Designing a minibinder for an Imm33-like domain

The surface this binder covers is a stretch of beta strands and neighbouring loops, with a mix of acidic, aromatic and aliphatic side chains. It belongs to an Imm33-like domain-containing protein from Flavobacteriales.

Target sequence: MENQESGVLKRYIELQKLTCKKYNSDFTPIDEKFFIGISSNLELEPLNGLRHPKHGKMDGWYIWSGEWSDEDDFFKPLCLEHLIELKPEITKYLGLDIGFRFLTDKNGYEDVWFDENITELK

Starting binder, 91 residues long: MTRRQRRFRREAAFLRRELRGAAERAAAQIEENRDDPDEIRRLAEGFERTGGSLLAQFVEKVGTDALDAVRLSTDVFARVLAEVIEAARAQ

Modelled complex:
């Protein structure tokens, strides 16, 4: 029977598990009830993501392009389904465990790493 | 210290940390692929684009009115690139 929590995620779960194996990460799926933070402009190069621990209604993923900002309103919440439609090319990274970061560009460059400095909320 | 000086130092420290990490990871990938010249080329080009983008963002963030800001960003990039070359033994 269809599992509502994983309906959108099913299309990308296999790719996410492969990415986790490639980079030696535990597979940590997103619960569709939680939100992902995105910057207002995702069209700059490179595209970045990092995953903090879950916080409130936020899963902990934050995705941006261009300049990082530590202002509280730099990121806006977006549901997983909308993010997959907006940026399908990065959904394969979204199963990476807390502490992982990625950087990718339009030419196929890919950099994925673990950053212990982001495994705790500040 | 002024607000502008604190921002410059914070952004420079951020730039240096990010470039160093990226360079070290690129060097490791190059070493893992030392028998694949096409992959080495792709990795080097990807790092150059990433580094160039970070430098451009740094300059835009701290402004273009300070010659020191431009020199710092180019010195950081040049130093990081030299470390990548040495680590990868790209000769």
């Amino acid at each position: 029977m269809e599992n509502q929590e994983s309906g959108v995620l099913k299309r990308y779960i296999e790719l996410q598990k492969l990415t986790c194996k490639k980079y030696n990460s535990d597979f940590t799926p997103i619960d569709e009830k939680f939100f992902i933070g995105i910057s207002s402009n995702l069209e700059l190069e490179p595209l970045n993501g990092l995953r903090h621990p879950k916080h409130g209604k936020m899963d902990g993923w934050y995705i941006w392009s261009g300049e990082w900002s530590d202002e509280d309103d730099f990121f806006k919440p977006l549901c997983l389904e909308h993010l997959i439609e907006l940026k399908p090319e990065i959904t394969k990274y979204l199963g990476l465990d807390i502490g992982f970061r990625f950087l990718t560009d339009k030419n196929g460059y890919e950099d994925v790493w673990f950053d212990e400095n982001i495994t705790e909320l500040k | 210290m002024t607000r502008r000086q604190r921002r410059f130092r914070r952004e420079a420290a951020f730039l240096r940390r990010e470039l160093r990490g990226a360079a070290e990871r690129a060097a490791a990938q190059i070493e893992e692929n030392r028998d694949d010249p096409d992959e080495i080329r792709r990795l080097a080009e990807g790092f150059e684009r990433t580094g160039g983008s970070l430098l451009a963002q740094f300059v835009e963030k701290v402004g273009t009115d300070a010659l020191d800001a431009v020199r710092l960003s180019t010195d950081v990039f040049a130093r990081v690139l030299a470390e990548v070359i040495e680590a990868a033994r790209a000769q």

All structures and binding effects here are model predictions, and experiments might show something different. Each candidate makes its swaps in the working design, the best binder so far. At first that is the starting binder, which cannot be placed reliably on the target and so has no contacts to describe.

1. Would swapping E to G at position 18, F to Y at position 47 and Q to V at position 57 help or hurt the interaction? It is predicted to hurt. No dependable binding position emerges, so contacts cannot explain why, though glycine may destabilise helix 1.

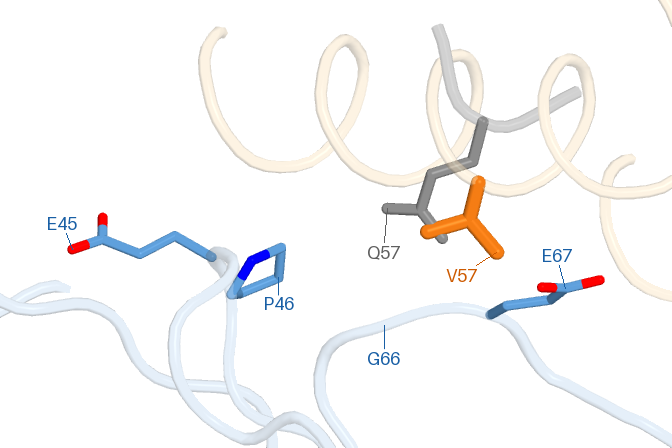
Q to V at position 57 with target E45, P46, G66 and E67, showing the old side chain in gray, the new in orange and target residues in blue. The close-ups each come from a single predicted structure, whose polar contacts are dashed; a bond that most other predictions lack is treated as absent in the text.

2. Do E to R at position 39 and S to A at position 53, both in helix 2, reduce the modelled affinity? Yes, it is predicted to decrease. With a charge reversed and a hydroxyl removed, the binder still has no settled place.

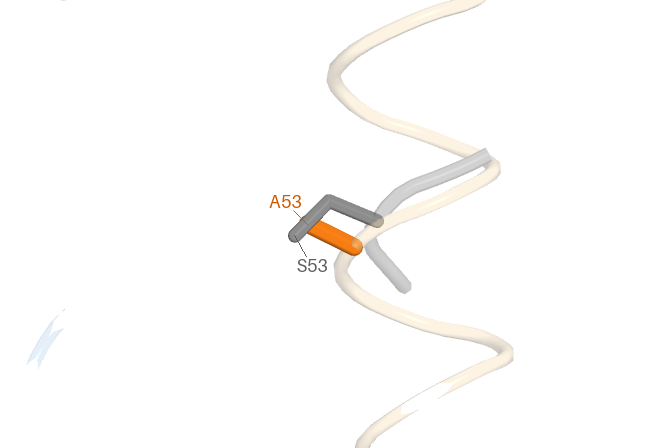
S to A at position 53, with the old binder laid onto the new pose.

3. What is the expected effect of F to Y at position 14, R to F at position 25 and T to S at position 50? They are expected to diminish binding. The placement stays uncertain, and no single swap can be blamed.

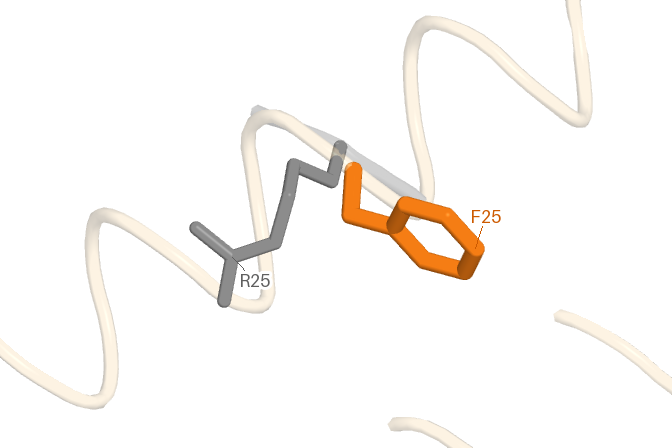
R to F at position 25, with the old binder overlaid.

4. Is poorer binding expected from R to V at position 25, S to N at position 53 and Q to H at position 57? Yes, weaker binding is predicted. Valine and asparagine are modest helix formers, but there are no trustworthy contacts to support an explanation.

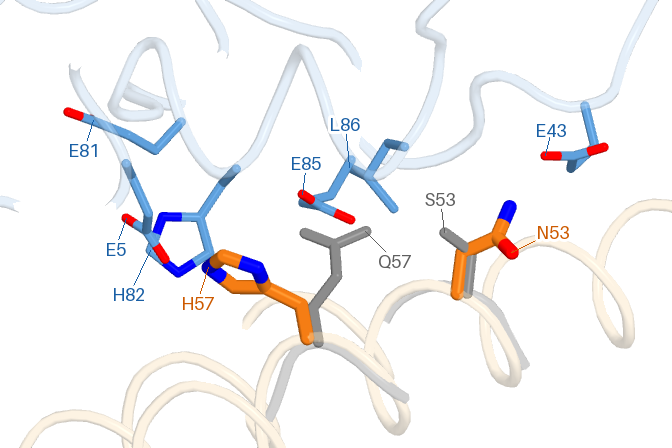
Q to H at position 57 and S to N at position 53, with the old binder overlaid, beside target E5, E43, E81, H82, E85 and L86.

5. What consequence do R to A at position 25 and A to M at position 26 have? Modelled binding becomes weaker. This part of helix 1 turns more hydrophobic without finding a definite partner.

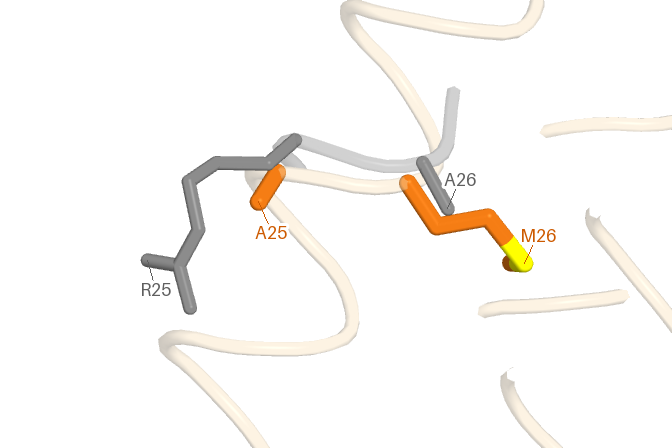
R to A at position 25 and A to M at position 26, with the old binder overlaid.

6. Would A to L at position 22, F to Y at position 47 and R to H at position 49 help or hurt? They are predicted to hurt. The complex remains too uncertain to show why.

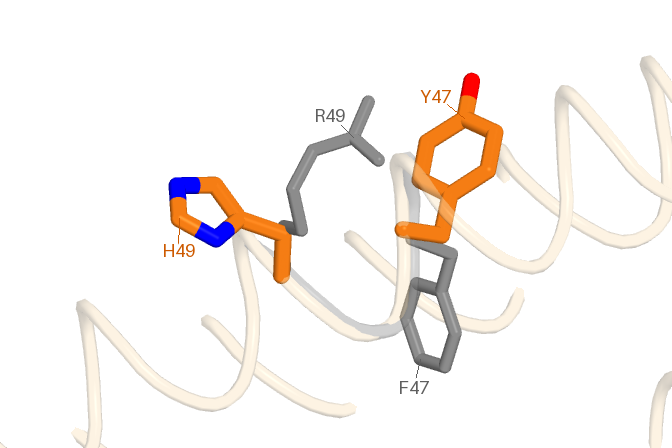
R to H at position 49 and F to Y at position 47, with the old binder overlaid.

7. Do R to N at position 25, G to V at position 46 and F to M at position 47 reduce the predicted affinity? Yes, it is computed to fall. No clear interface appears, though losing a positive charge may be unhelpful against an acidic surface.

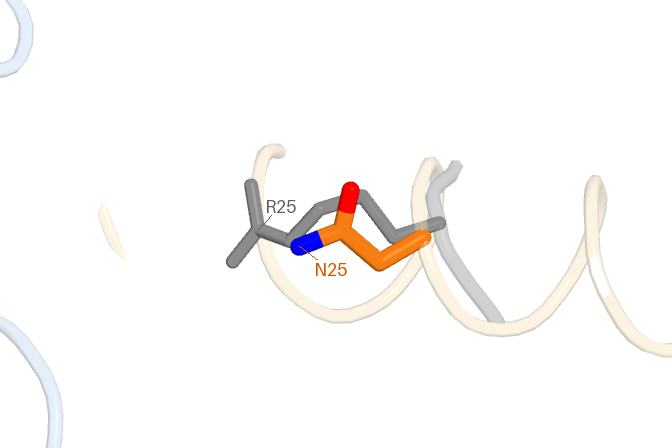
R to N at position 25, with the old binder overlaid.

8. What should one expect from R to Y at position 25, R to N at position 42 and F to Y at position 47? Binding is expected to diminish. Two arginines are gone, but without a reliable placement the role of charge is a guess.

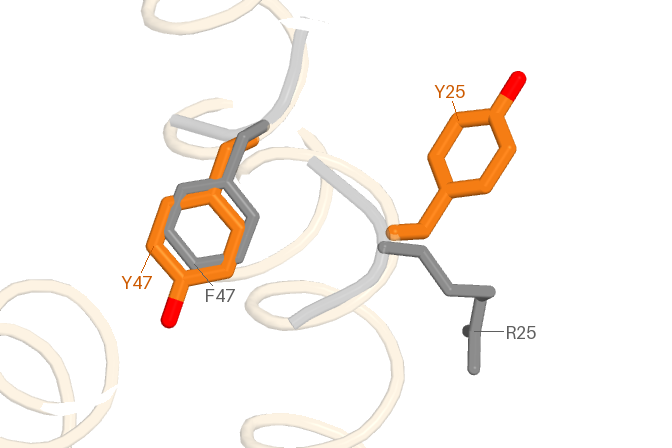
R to Y at position 25 and F to Y at position 47, with the old binder overlaid.

9. Would a candidate with F to W at position 14 and R to Q at position 25 be expected to bind less well? Yes, weaker binding is predicted, again with no contacts to interpret. The starting binder remains the working design.

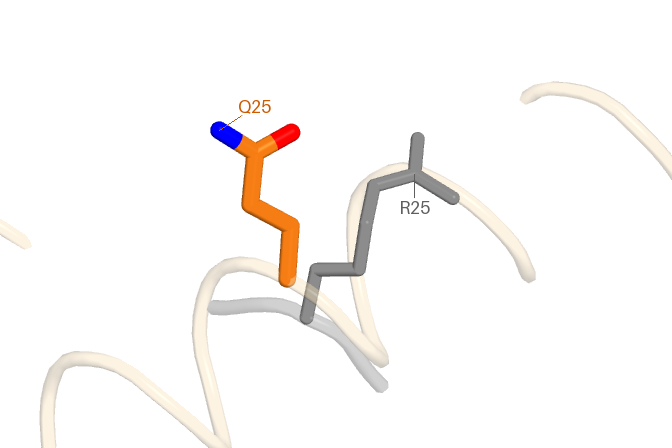
R to Q at position 25, with the old binder overlaid.

10. What follows from A to R at position 27, T to V at position 50 and V to A at position 70? Predicted binding becomes far stronger, and all three swaps enter the working design. The binder now has a definite place, with V50 in helix 2 nestled against target P46, L103, D105 and Y109. Replacing a hydroxyl with a methyl plausibly suits this largely nonpolar patch. Binder R27 and A70 make no lasting target contact, but they could influence the helical bundle, so valine cannot take sole credit.

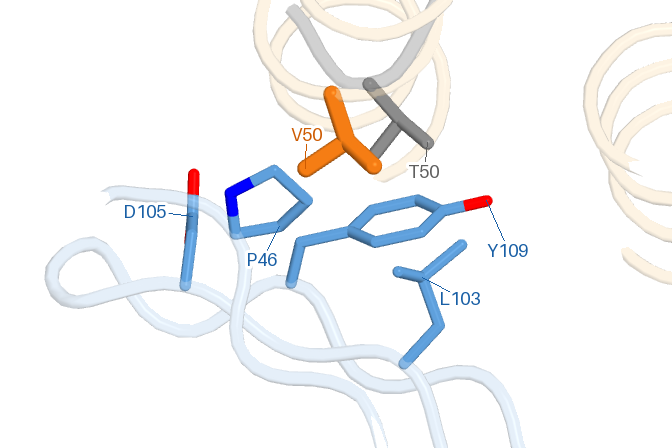
T to V at position 50, with target P46, L103, D105 and Y109.

11. Would F to Y at position 47 and L to P at position 67 help or hurt, given that binder F47 rests on target Y109 and binder L67, in helix 3, has no steady target partner? They are predicted to help, and both are kept. Binder Y47 only grazes target Y109. Elsewhere, binder L15 now meets target E67, and binder E60 no longer lies close to that acid. A small shift that eases charge repulsion may explain the gain.

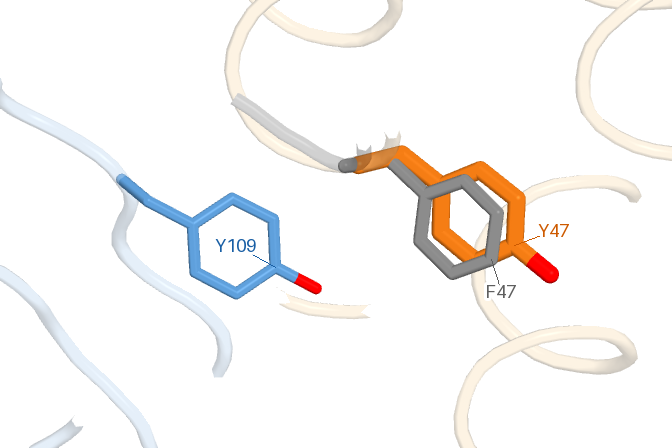
F to Y at position 47, with target Y109.

12. Do R to Q at position 7, E to M at position 11 and S to D at position 53 reduce the modelled affinity? Binder R7 forms a salt bridge with target E71, binder E11 hydrogen-bonds to target S69 and the D70 backbone, and binder S53 brushes target E45 and P46. Yes, predicted affinity decreases. The new Q7 hydrogen-bonds to target D70 and M11 still lies against target W68 and S69, but the salt bridge and the hydrogen bonds at position 11 disappear. Those losses probably contribute, as may the acid placed near target E45.

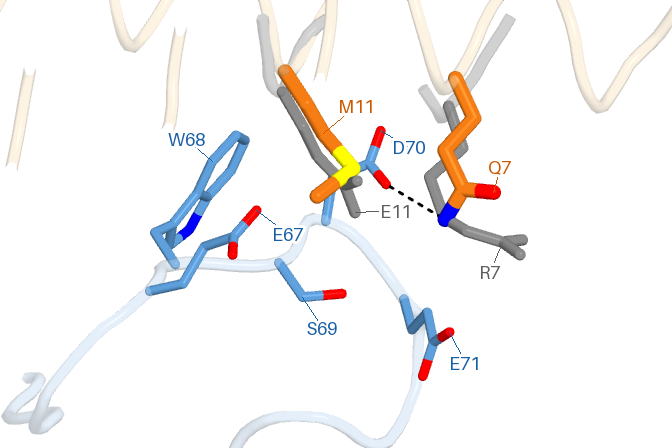
E to M at position 11 and R to Q at position 7, with target E67, W68, S69, D70 and E71.

13. What is the expected effect of R to A at position 3, G to M at position 46 and R to L at position 49? Binder R3 has no steady target contact, and G46 skims target Y109. Binder R49 pairs with target D105 and hydrogen-bonds to the target's N107 backbone. Binding is expected to diminish greatly, and the binder loses its defined place. Leucine cannot replace the salt bridge, and methionine may crowd the space that glycine leaves.

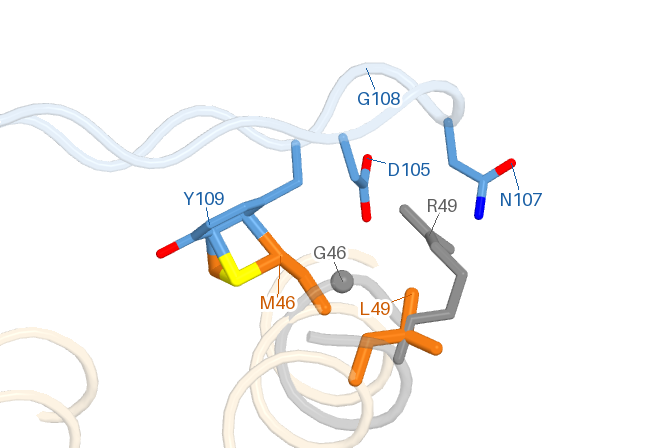
R to L at position 49 and G to M at position 46, with target D105, N107, G108 and Y109.

14. Is poorer binding expected from E to L at position 11, F to I at position 14 and R to I at position 25? Along helix 1, E11 hydrogen-bonds to target S69 and D70, F14 leans on target W64 and W68, and R25 lies on target W113 while pairing with target D111. Yes, much weaker binding is predicted, with no reliable placement. Aliphatic side chains probably cannot reproduce this mix of polar and aromatic contacts.

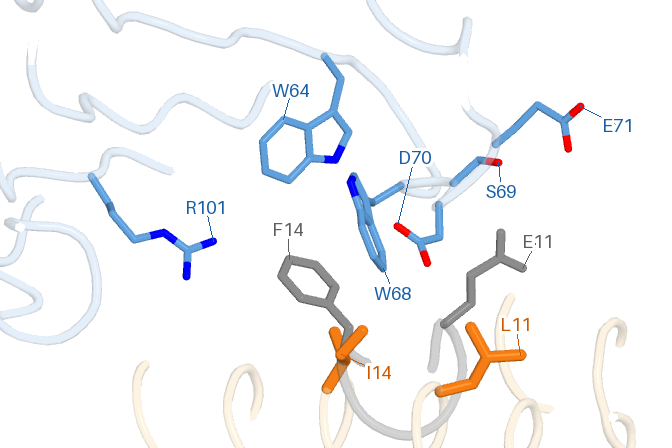
E to L at position 11 and F to I at position 14, laid onto the earlier pose, with target W64, W68, S69, D70, E71 and R101.

15. What consequence do V to S at position 50, P to L at position 67 and A to V at position 70 have? Of these binder residues, only V50 steadily touches the target, at its P46, L103, D105 and Y109. Modelled binding becomes far weaker. The new S50 reaches only target L103, binder F14 loses target W64, and binder E60 is again near target E67. Serine is probably too small for the patch, although undoing the two helix 3 swaps may matter as well.

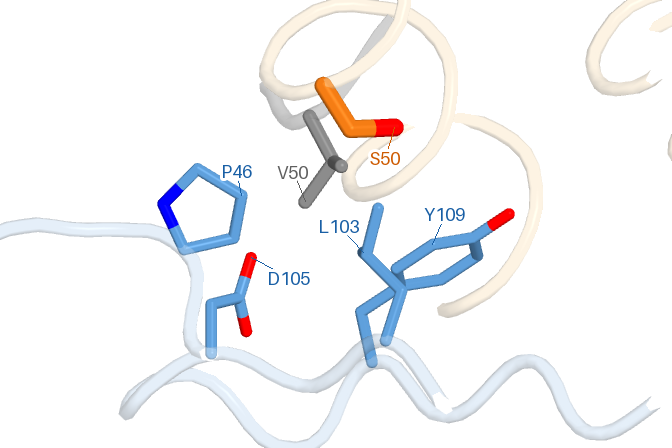
V to S at position 50, with target P46, L103, D105 and Y109.

16. Would E to W at position 11, R to W at position 25 and R to S at position 49 help or hurt? The old glutamate hydrogen-bonds to target S69 and D70, and the arginines pair with target D111 and D105. The swaps are predicted to hurt badly, leaving no dependable interface. Loss of both salt bridges is a plausible cause, and the bulky tryptophans may fit poorly.

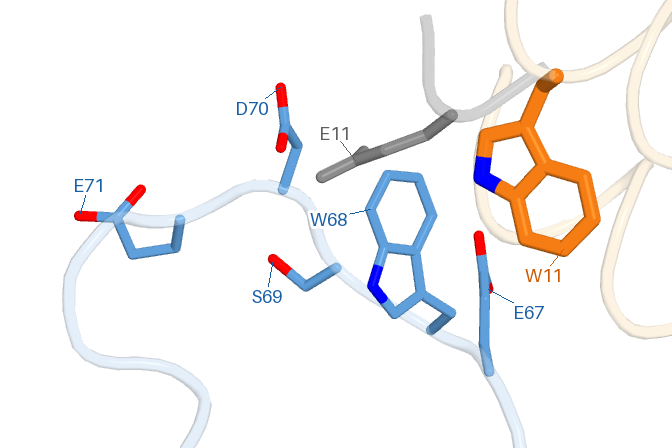
E to W at position 11, laid onto the earlier pose, with target E67, W68, S69, D70 and E71.

17. Do V to K at position 50 and S to L at position 53 reduce the predicted affinity? Binder V50 occupies the patch around target L103, and binder S53 lightly touches target E45 and P46. Yes, computed affinity drops sharply, and the placement becomes uncertain. Lysine may be too long and charged for the patch despite the nearby target D105, while leucine may crowd the adjoining loop.

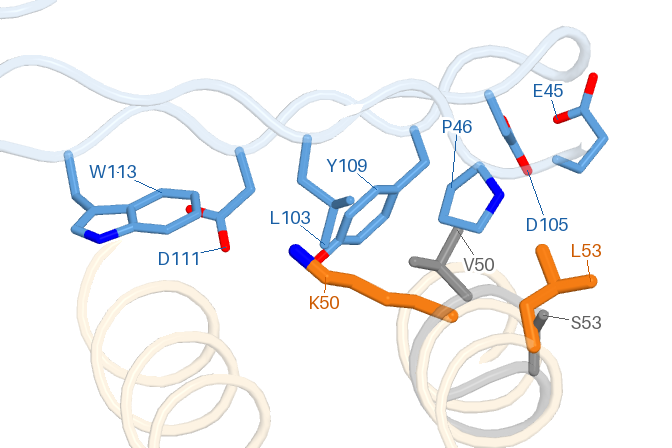
V to K at position 50 and S to L at position 53, laid onto the earlier pose, with target E45, P46, L103, D105, Y109, D111 and W113.

18. What should one expect from Y to F at position 47, S to V at position 73 and F to Y at position 77? Binder Y47 grazes target Y109, and the other two, in helix 3, have no lasting target contact. Enhanced binding is expected, and all three join the working design. Their own contacts stay as before, but binder S53 gains a hydrogen bond to the target's E45 backbone and binder L54 settles on target P46 and G66. Some contacts go, including binder L15 with target E67 and the hydrogen bond from binder R49 to target N107. The benefit looks indirect, perhaps through repacking that reseats helix 2.

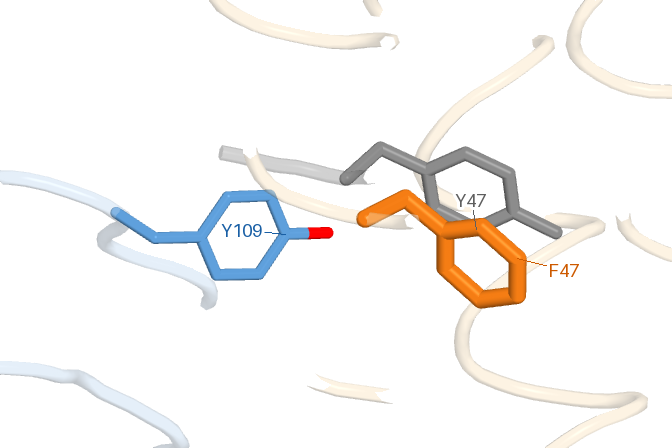
Y to F at position 47, with target Y109.

19. Would a candidate with R to K at position 7, V to T at position 50 and K to E at position 61 be expected to bind less well? Binder R7 pairs with target E71, V50 covers the patch around target L103, and K61 hydrogen-bonds to the target's W68 backbone. No, comparable binding is predicted, and the working design stays as it is. The new K7 keeps the salt bridge, and T50 keeps the patch except for target Y109. Binder E61 loses the hydrogen bond and, like binder E11, sits near the acidic target E67. Preserving charge at position 7 and shape at position 50 may be enough to hold the interface.

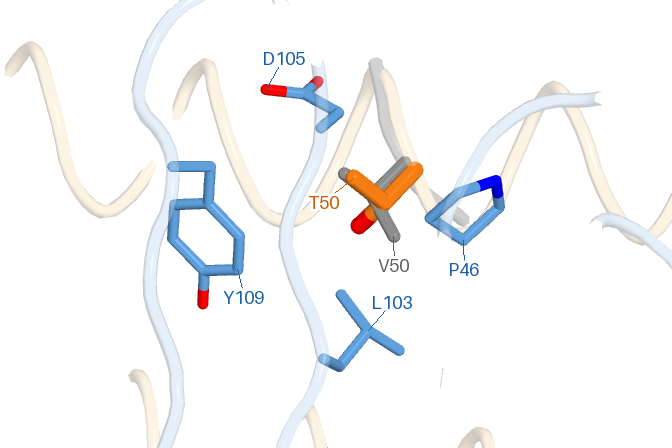
V to T at position 50, with target P46, L103, D105 and Y109.

The best design overall is candidate 18: MTRRQRRFRREAAFLRRELRGAAERARAQIEENRDDPDEIRRLAEGFERVGGSLLAQFVEKVGTDAPDAARLVTDVYARVLAEVIEAARAQ

It differs from the start by carrying R27, V50, P67, A70, V73 and Y77. It is predicted to bind far better, with a confidently modelled interface.

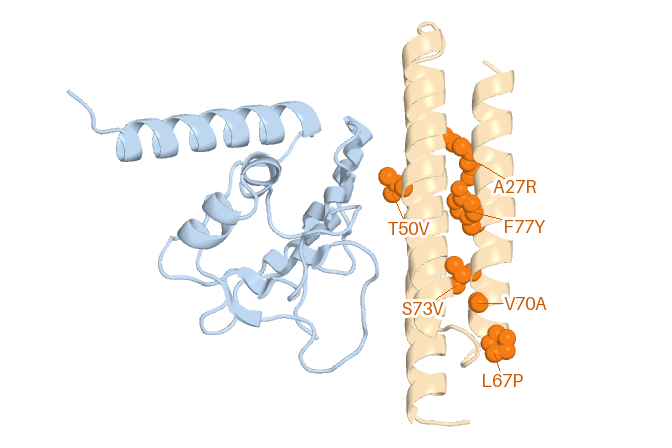
The final complex, with the target pale blue, the binder pale orange and side chains that differ from the start as orange spheres.

The predictions favor a binder that meets this target with two helices, combining nonpolar contacts with complementary charges. Binder position 50 suits a compact, branched side chain such as valine, with threonine tolerated in one combination. Binder F14 offers an aromatic ring to target W64 and W68, and binder L54 covers target P46 and G66. Binder R7, R10, R25 and R49 pair with target E71, D70, D111 and D105 respectively, and lysine appears acceptable at position 7. Binder E18 supplies an acid for target R101. Binder E11, R42, S53, Q57 and K61 hydrogen-bond to the target backbone, though the K61 bond appears dispensable.

The predictions also favor keeping binder P67, A70, V73 and Y77 in helix 3, which may support the interface indirectly. They disfavor serine or lysine at position 50, larger side chains at positions 46 and 53, and uncharged replacements for binder E11, R25 or R49. Every candidate combines swaps, so each of these preferences is an inference from contacts and joint outcomes.